# Minibinder mutations against a Fusobacterium YopX family protein

The target is a YopX family protein from Fusobacterium, possibly a single domain of it.

Target sequence: MKYRVWDKVKRRFADNIVLDKDGDLIEFYQGTSDWTYLTPGECVDRYLISMCSLCKDEREQYIYEGDLVRIDSERPLYTVTYEEGKFLLQNDENAVLHDLFEFYPFQLKKVGNIYQN

Starting binder: GDTYLRMRNVDTGEIVDFILVAELPDFIIVREAATLKPLVMKISEDENGIRQFKYEEDGILKTYVLLEEYIRN

Modelled complex:
């Protein structure tokens, strides 16, 4: 399983947070080689999990839940969503919903994500 | 069931078991099975392509190789 962890407090993707097999959050430390489970007060509404689709865009970059993409270099912008085990491309302005897996990498351009606004 | 990693210290020959908690491309998150001590080990490969697992304790680098992986309830 491949994913990213968004830290809403620091406004960056965390490089020291990992999930265990049960989905519980761990903070680890390279300098001291130890780790700990995050307490409920440390976790509440701070971290968002962004799942990887394992699909890539035209530049060979993985596409994740929460990414913003364009299809075939056209103007509409789509948000990658993850619902019921499926990755979808959603644009609310034109009420369009696509299955991400309908597209080849050369058709997709990752242009940002919803977290770093 | 928990996943156990039996490893050998390359410098001392000591065999130590670890409980796997999480995996990353470059690290494993474990507990030493005998003590439940939390450890982060860095994954690397030696010149022969054999994976090594390393952490530093009190200024001493400890290097292990995996002998066996098994499940224990």
């Amino acid at each position: 399983m491949k994913y990213r962890v968004w830290d809403k407090v620091k406004r960056r993707f965390a490089d020291n947070i990992v999930l265990d097999k049960d989905g519980d959050l761990i903070e680890f430390y390279q300098g001291t080689s130890d780790w700990t489970y995050l307490t409920p007060g440390e976790c509440v509404d701070r971290y968002l999990i962004s799942m990887c689709s394992l699909c890539k865009d035209e530049r060979e970059q993985y596409i994740y839940e929460g990414d913003l993409v364009r299809i075939d270099s056209e103007r509409p912008l789509y948000t990658v969503t993850y619902e019921e085990g499926k990755f979808l491309l959603q644009n609310d302005e034109n009420a369009v919903l696509h299955d991400l897996f309908e597209f080849y990498p050369f058709q997709l351009k990752k242009v940002g994500n919803i977290y770093q606004n | 069931g928990d996943t156990y990693l039996r490893m050998r210290n390359v410098d001392t020959g000591e065999i130590v078991d670890f409980i796997l908690v999480a995996e990353l491309p470059d690290f494993i998150i474990v507990r030493e099975a005998a003590t439940l001590k939390p450890l982060v080990m860095k994954i690397s490969e030696d010149e022969n392509g054999i994976r090594q697992f390393k952490y530093e304790e009190d200024g001493i680098l400890k290097t292990y190789v995996l002998l066996e992986e098994y499940i224990r309830n």

All structures and binding effects described here are computed estimates, which only experiments could confirm.

## The binder face opposite target W35

The first design, V21W+P38F+E56H, is expected to reduce affinity sharply. In the parent, the starting binder, V21 on strand 2 and P38 on strand 4 both rest against target W35, while E56 on strand 5 only grazes target S33. The mutant has no reliable docked structure. Two new aromatic rings may crowd the tryptophan, but their effects cannot be separated.

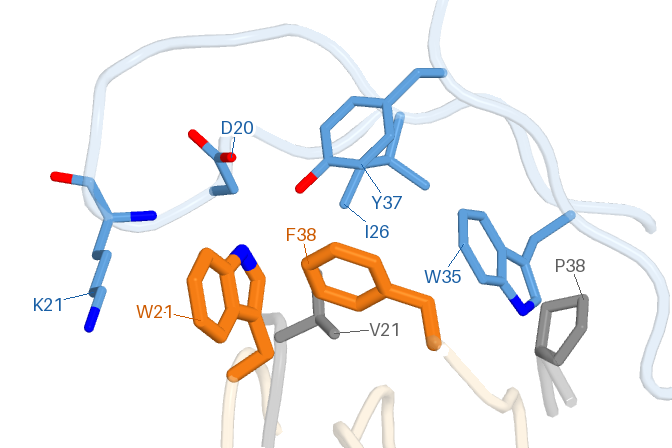
V21W and P38F near target D20, K21, I26, W35 and Y37, with old side chains gray, new ones orange and target residues blue. The close-ups each come from a single predicted structure, whose polar contacts are dashed; only those that persist from model to model count as bonds in the text.

With F27M+R31M+P38L, computed binding drops steeply. On the parent's strand 3, F27 lies against target Q30, and R31 joins P38 in contacting target W35. The replacements are all hydrophobic, yet the model cannot place this binder with confidence, so no new contacts explain the loss.

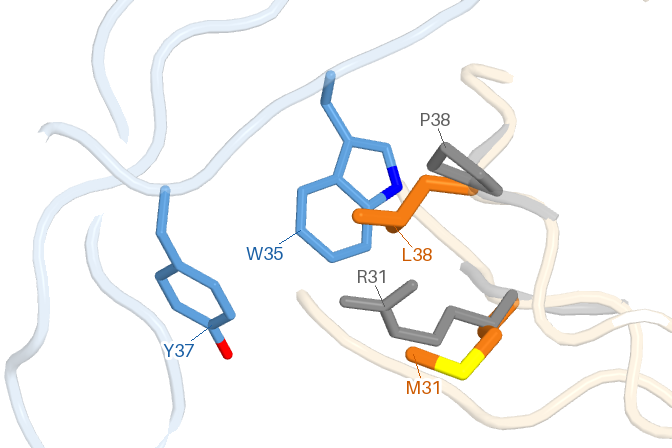
P38L and R31M by target W35 and Y37, with the variant overlaid on the parent's pose.

P38K+L39R+E56K is predicted to be beneficial. K38 keeps the proline's contact with target W35, adds a hydrogen bond to its backbone and forms a salt bridge with target D34. Lysine suits this spot, offering a hydrocarbon stem to the ring and a positive tip to the acid. R39 loses the backbone hydrogen bond L39 made to target W35, and K56 only brushes target S33, which binder Y55 now contacts. K38 is a plausible source of the gain, though it is not tested alone. This design becomes the parent.

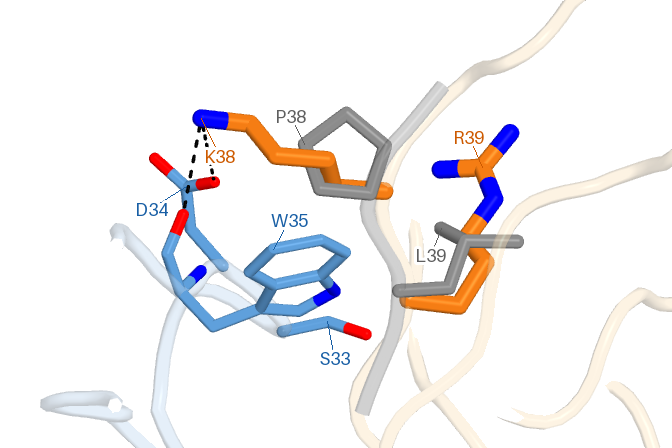
P38K and L39R beside target S33, D34 and W35.

## Strands 3 and 4 and their surroundings

I29F is predicted to bind worse than this parent. I29, on strand 3, sits among target I26, F28 and W35. Phenylalanine keeps the two aromatic neighbors but trades I26 for V18, and the binder's hydrogen bonds to target S33 rearrange. The patch is hydrophobic enough for a ring, so the difficulty may be shape in this background.

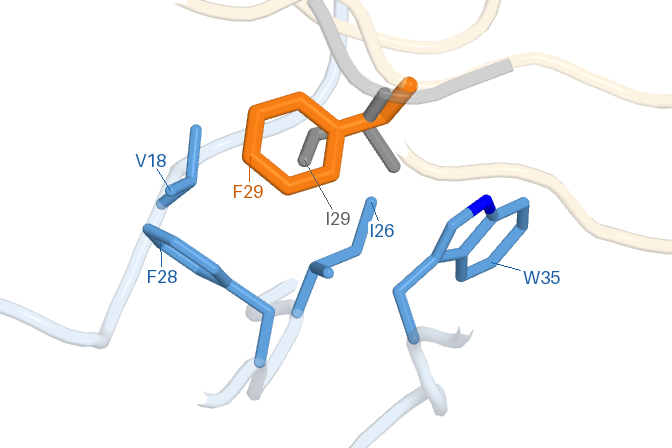
I29F among target V18, I26, F28 and W35.

V40N is predicted to destabilize the complex severely. The parent's V40, on strand 4, nestles against target F28, S33, D34 and W35, with a backbone hydrogen bond to S33. No trustworthy arrangement emerges for the mutant. A polar amide may be a poor substitute for that nonpolar packing with these neighbors.

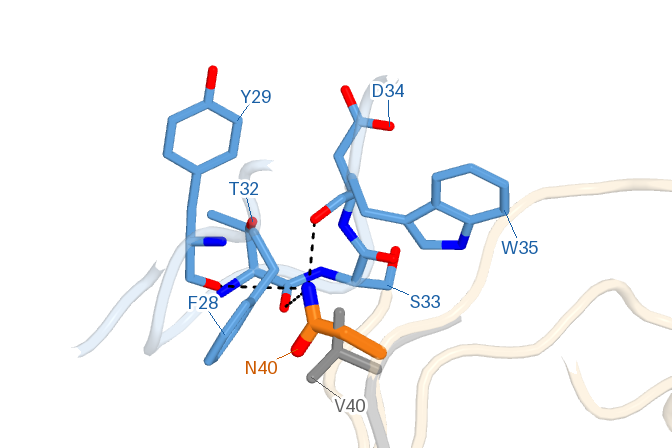
V40N with target F28, Y29, T32, S33, D34 and W35.

Computed binding goes down with K38Q. Glutamine still lies along target W35 and bonds to its backbone, but the salt bridge with target D34 becomes an ordinary hydrogen bond. Since so much else is preserved, the positive charge probably helps in this parent.

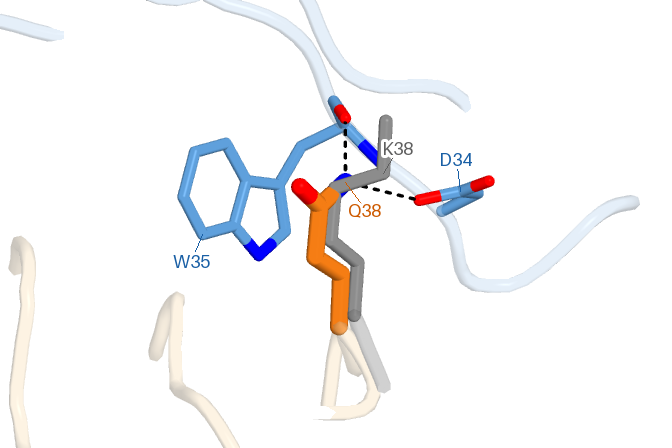
K38Q next to target D34 and W35.

A22Q+R39F+V40I is expected to reduce affinity greatly. In the parent, the small A22 on strand 2 meets target V18 and D20, R39 is peripheral, and V40 is closely packed against the target loop. Larger residues at 22 and 40 could obstruct the approach, but the mutant's placement is too uncertain to tell.

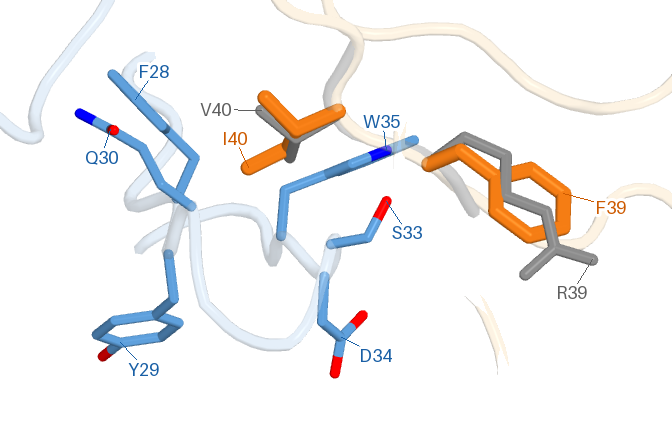
V40I and R39F near target F28, Y29, Q30, S33, D34 and W35, with the variant superimposed on the parent's pose.

V10I+K42P+K54Y is predicted to be deleterious. None of these positions, in a loop and on strands 4 and 5, touches the target consistently before or after. Even so, binder K38 loses its salt bridge to target D34, and binder Y55 leaves target S33. The effect looks indirect, perhaps because proline, lacking a backbone NH, disturbs strand 4.

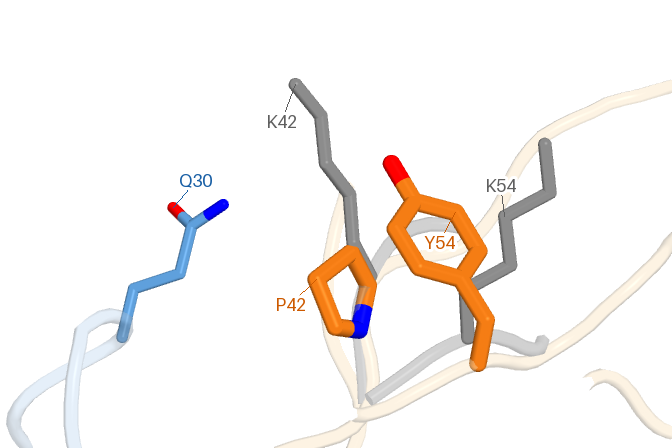
K42P and K54Y, shown with target Q30.

## The patch around target V18 and F28

L24I is expected to enhance affinity. This strand 2 residue contacts target V18 and F28 as either leucine or isoleucine, so the contacts do not explain the gain. Beta-branched residues favor strands, and isoleucine may steady the sheet while remaining hydrophobic. The mutation is carried into the new parent.

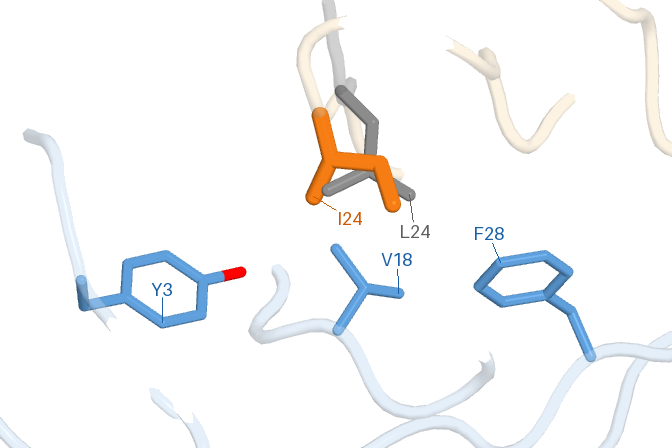
L24I beside target Y3, V18 and F28.

For I24T+I29W+R31E, computed binding falls a long way. Threonine is also beta-branched, but smaller and polar, and it scarcely reaches target V18 and loses F28. W29 contacts target V18, F28 and W35 but gives up I26, while E31 stays against target W35. Binder F27 and V40 also come away from target F28, and F27 from Q30. A new backbone hydrogen bond between binder V21 and target K21 apparently cannot offset the thinner packing.

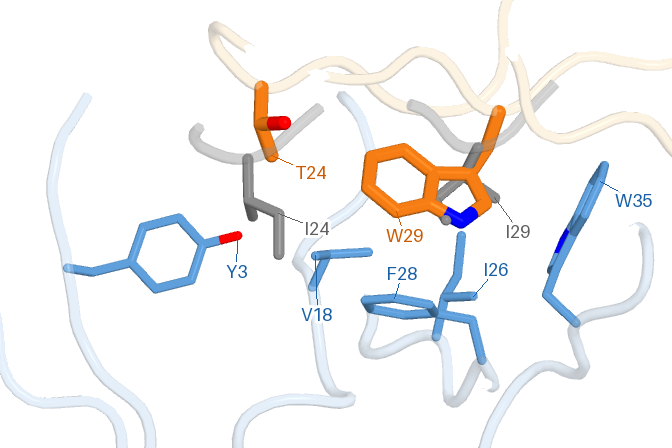
I29W and I24T with target Y3, V18, I26, F28 and W35.

I29F, now on the I24 parent, is again predicted to bind worse. The ring once more reaches target V18 at the expense of I26, and binder A22 loses its own contact with V18. Binder K56 gains a backbone hydrogen bond to target S33, evidently without making up the difference.

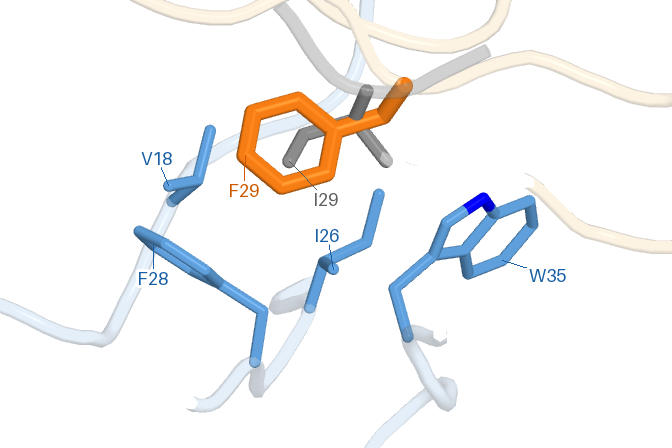
I29F in the I24 background, among target V18, I26, F28 and W35.

## The target loop from T32 to W35 and the residues flanking it

On the same parent, V40N is predicted to be strongly deleterious. Here the mutant can be placed: asparagine hydrogen bonds to the backbone of target Y29 and D34, and its main chain pairs with that of target S33. It still touches target F28 and S33 but loses valine's packing against D34 and W35. These polar bonds seem not to repay the lost packing and the cost of stripping water from an amide.

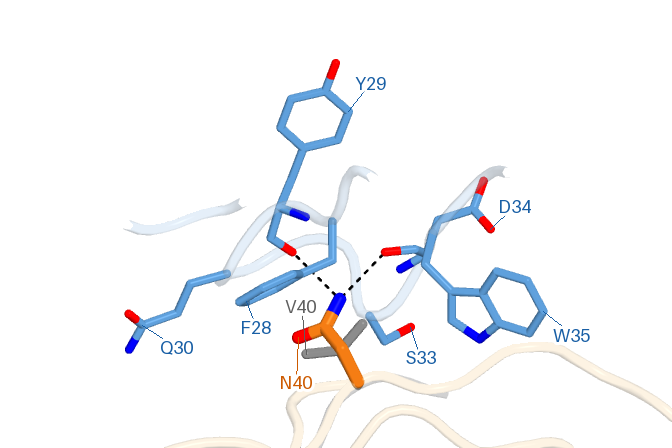
V40N in the I24 background, near target F28, Y29, Q30, S33, D34 and W35.

F27K+I29F+V40N is predicted to stabilize the complex. F29 now spans target V18, I26, F28 and W35, gaining V18 without surrendering I26. N40 leaves target F28 and bonds to the backbone of T32 and D34, with main-chain pairing to S33. K27 keeps its predecessor's contact with target F28 but drops Q30. Binder K56 gains a backbone bond to target S33, while binder A22 loses target V18 and binder I24 loses target F28.

I29F and V40N each lower computed binding alone, so their value depends on context. Perhaps the ring fills out the hydrophobic patch while the amide turns toward the loop, with K27 allowing the shift. F27K is not tested alone, so the credit goes to the combination, which becomes the parent.

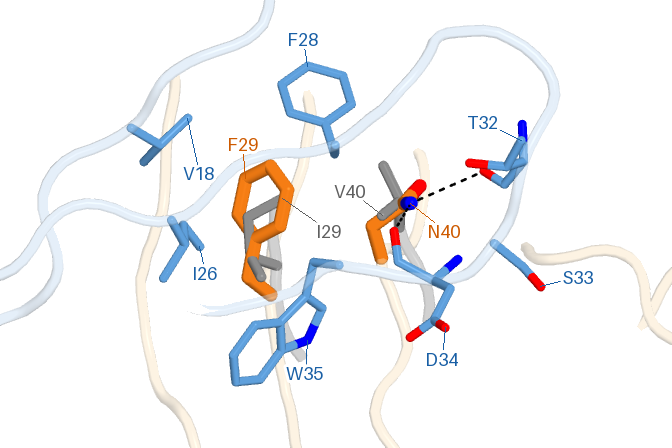
V40N and I29F with target V18, I26, F28, T32, S33, D34 and W35.

K27Q is expected to reduce affinity substantially. Glutamine makes only glancing contact with target F28, and binder N40 loses its hydrogen bonds to the backbone of target T32 and D34. The salt bridge from binder K38 to target D34, absent in the current parent, returns without rescuing the design. Lysine's longer stem against F28 may help hold the geometry that N40 needs.

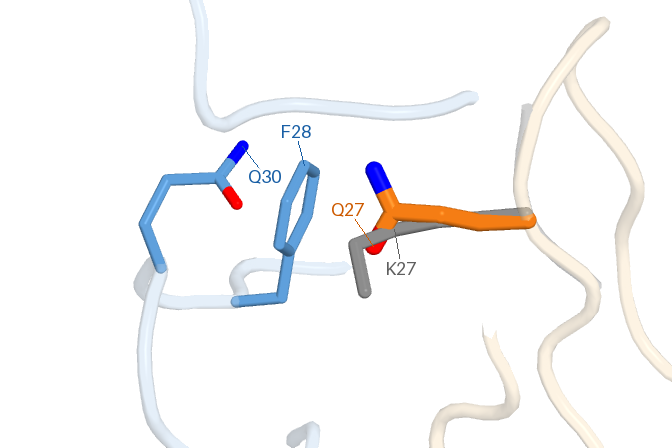
K27Q beside target F28 and Q30.

R39A is predicted to be neutral. In this parent, position 39 makes a backbone hydrogen bond to target W35, and alanine preserves it. The arginine side chain therefore appears dispensable. The salt bridge between binder K38 and target D34 also reappears, with no clear benefit, and the parent keeps R39.

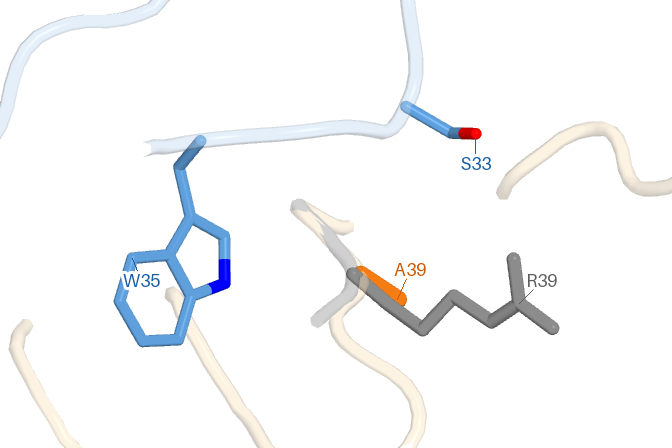
R39A near target S33 and W35.

Computed binding goes down sharply for F29Y+K38R+R39H. The mutations look conservative, but no dependable complex is obtained. Tyrosine would bring a hydroxyl into the hydrophobic patch that F29 occupies, and arginine a broader head group where K38 meets target W35. Either could be responsible, although the contribution of H39 is also unresolved.

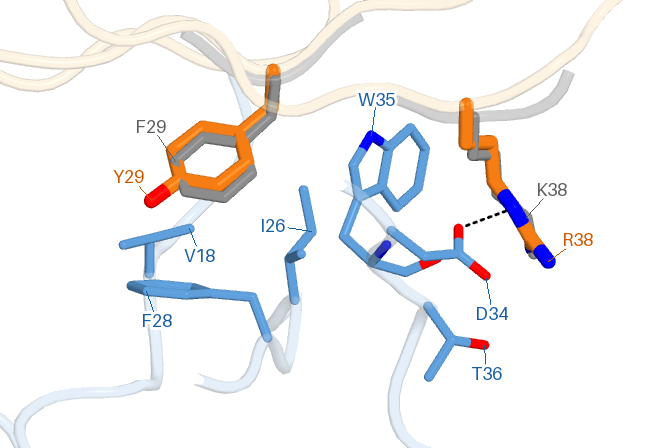
F29Y and K38R with target V18, I26, F28, D34, W35 and T36.

A22I+K27F+K38I is predicted to bind much worse. The parent's A22, K27 and K38 contact target D20, F28 and W35, respectively, and the mutant's docking is too doubtful to show what replaces these contacts. Both lysines give way to hydrophobic residues, and restoring F27 may be incompatible with F29 and N40.

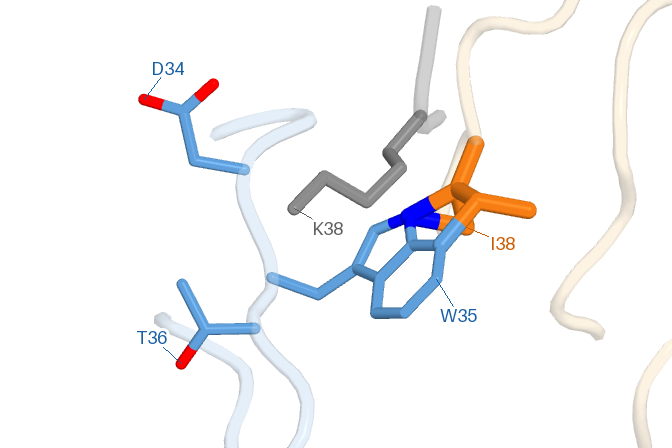
K38I near target D34, W35 and T36.

F29L+K38P+N40V is predicted to destabilize the complex markedly. Leucine holds target I26 and W35 but misses V18 and F28, and proline still leans on W35. Valine packs against target S33, D34 and W35 and keeps the main-chain pairing, but cannot make asparagine's side-chain hydrogen bonds. Binder I24 regains target F28, while binder A22 leaves target D20. Reduced coverage of the patch and weaker anchoring of the loop probably both matter.

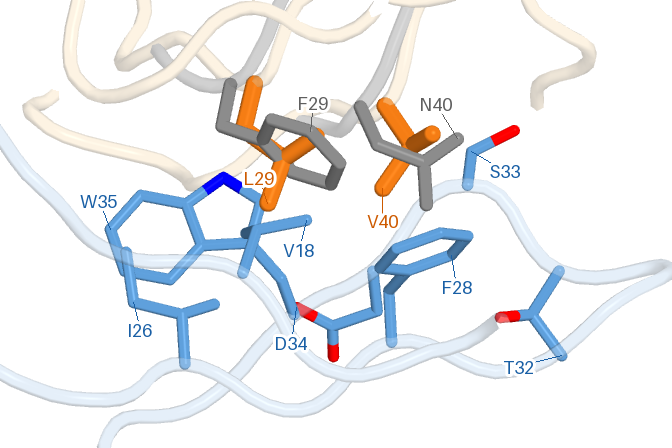
N40V and F29L with target V18, I26, F28, T32, S33, D34 and W35.

## The complex as a whole

The best design overall carries L24I+F27K+I29F+P38K+L39R+V40N+E56K. It is predicted to bind far better than the starting binder, and its interface is modelled with confidence.

Final binder: GDTYLRMRNVDTGEIVDFILVAEIPDKIFVREAATLKKRNMKISEDENGIRQFKYKEDGILKTYVLLEEYIRN

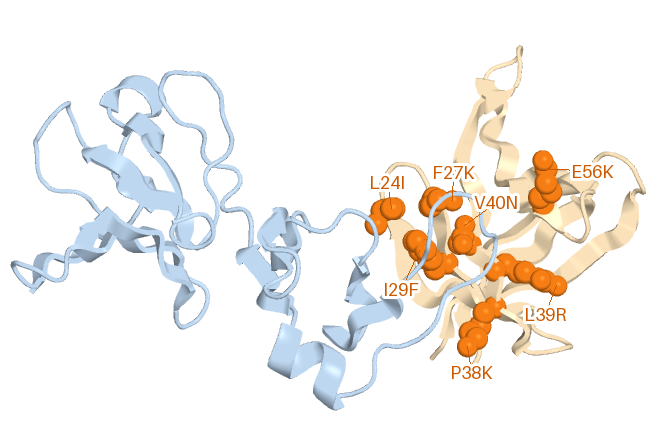
The final complex, with the target pale blue, the binder pale orange and side chains that differ from the start as orange spheres.

The predictions favor a binder sheet that covers the target's hydrophobic V18, I26, F28 and W35 while hydrogen bonding to the backbone of its T32 to W35 loop. Target W35 is the hub: binder V21, F29, R31 and K38 pack against it, and V30 and R39 bond to it through their backbones. Binder Y55 and K56 add contacts at target S33.

Binder position 24 favors the hydrophobic, beta-branched isoleucine. Position 38 favors lysine, which lies along target W35 and can reach D34, though that salt bridge comes and goes and does not track the outcomes by itself. Position 39 tolerates alanine. Positions 27, 29 and 40 are best treated as a set: lysine against target F28, phenylalanine across the hydrophobic patch and asparagine at the loop backbone. With F27 in place, I29 and V40 fare better than either single replacement.

The predictions disfavor introducing F29 or N40 alone and swapping K27 or K38 for glutamine. Designs with larger residues at 21 or 22, threonine at 24 or proline at 42 also fare poorly, but each carries other mutations, so those warnings are less certain.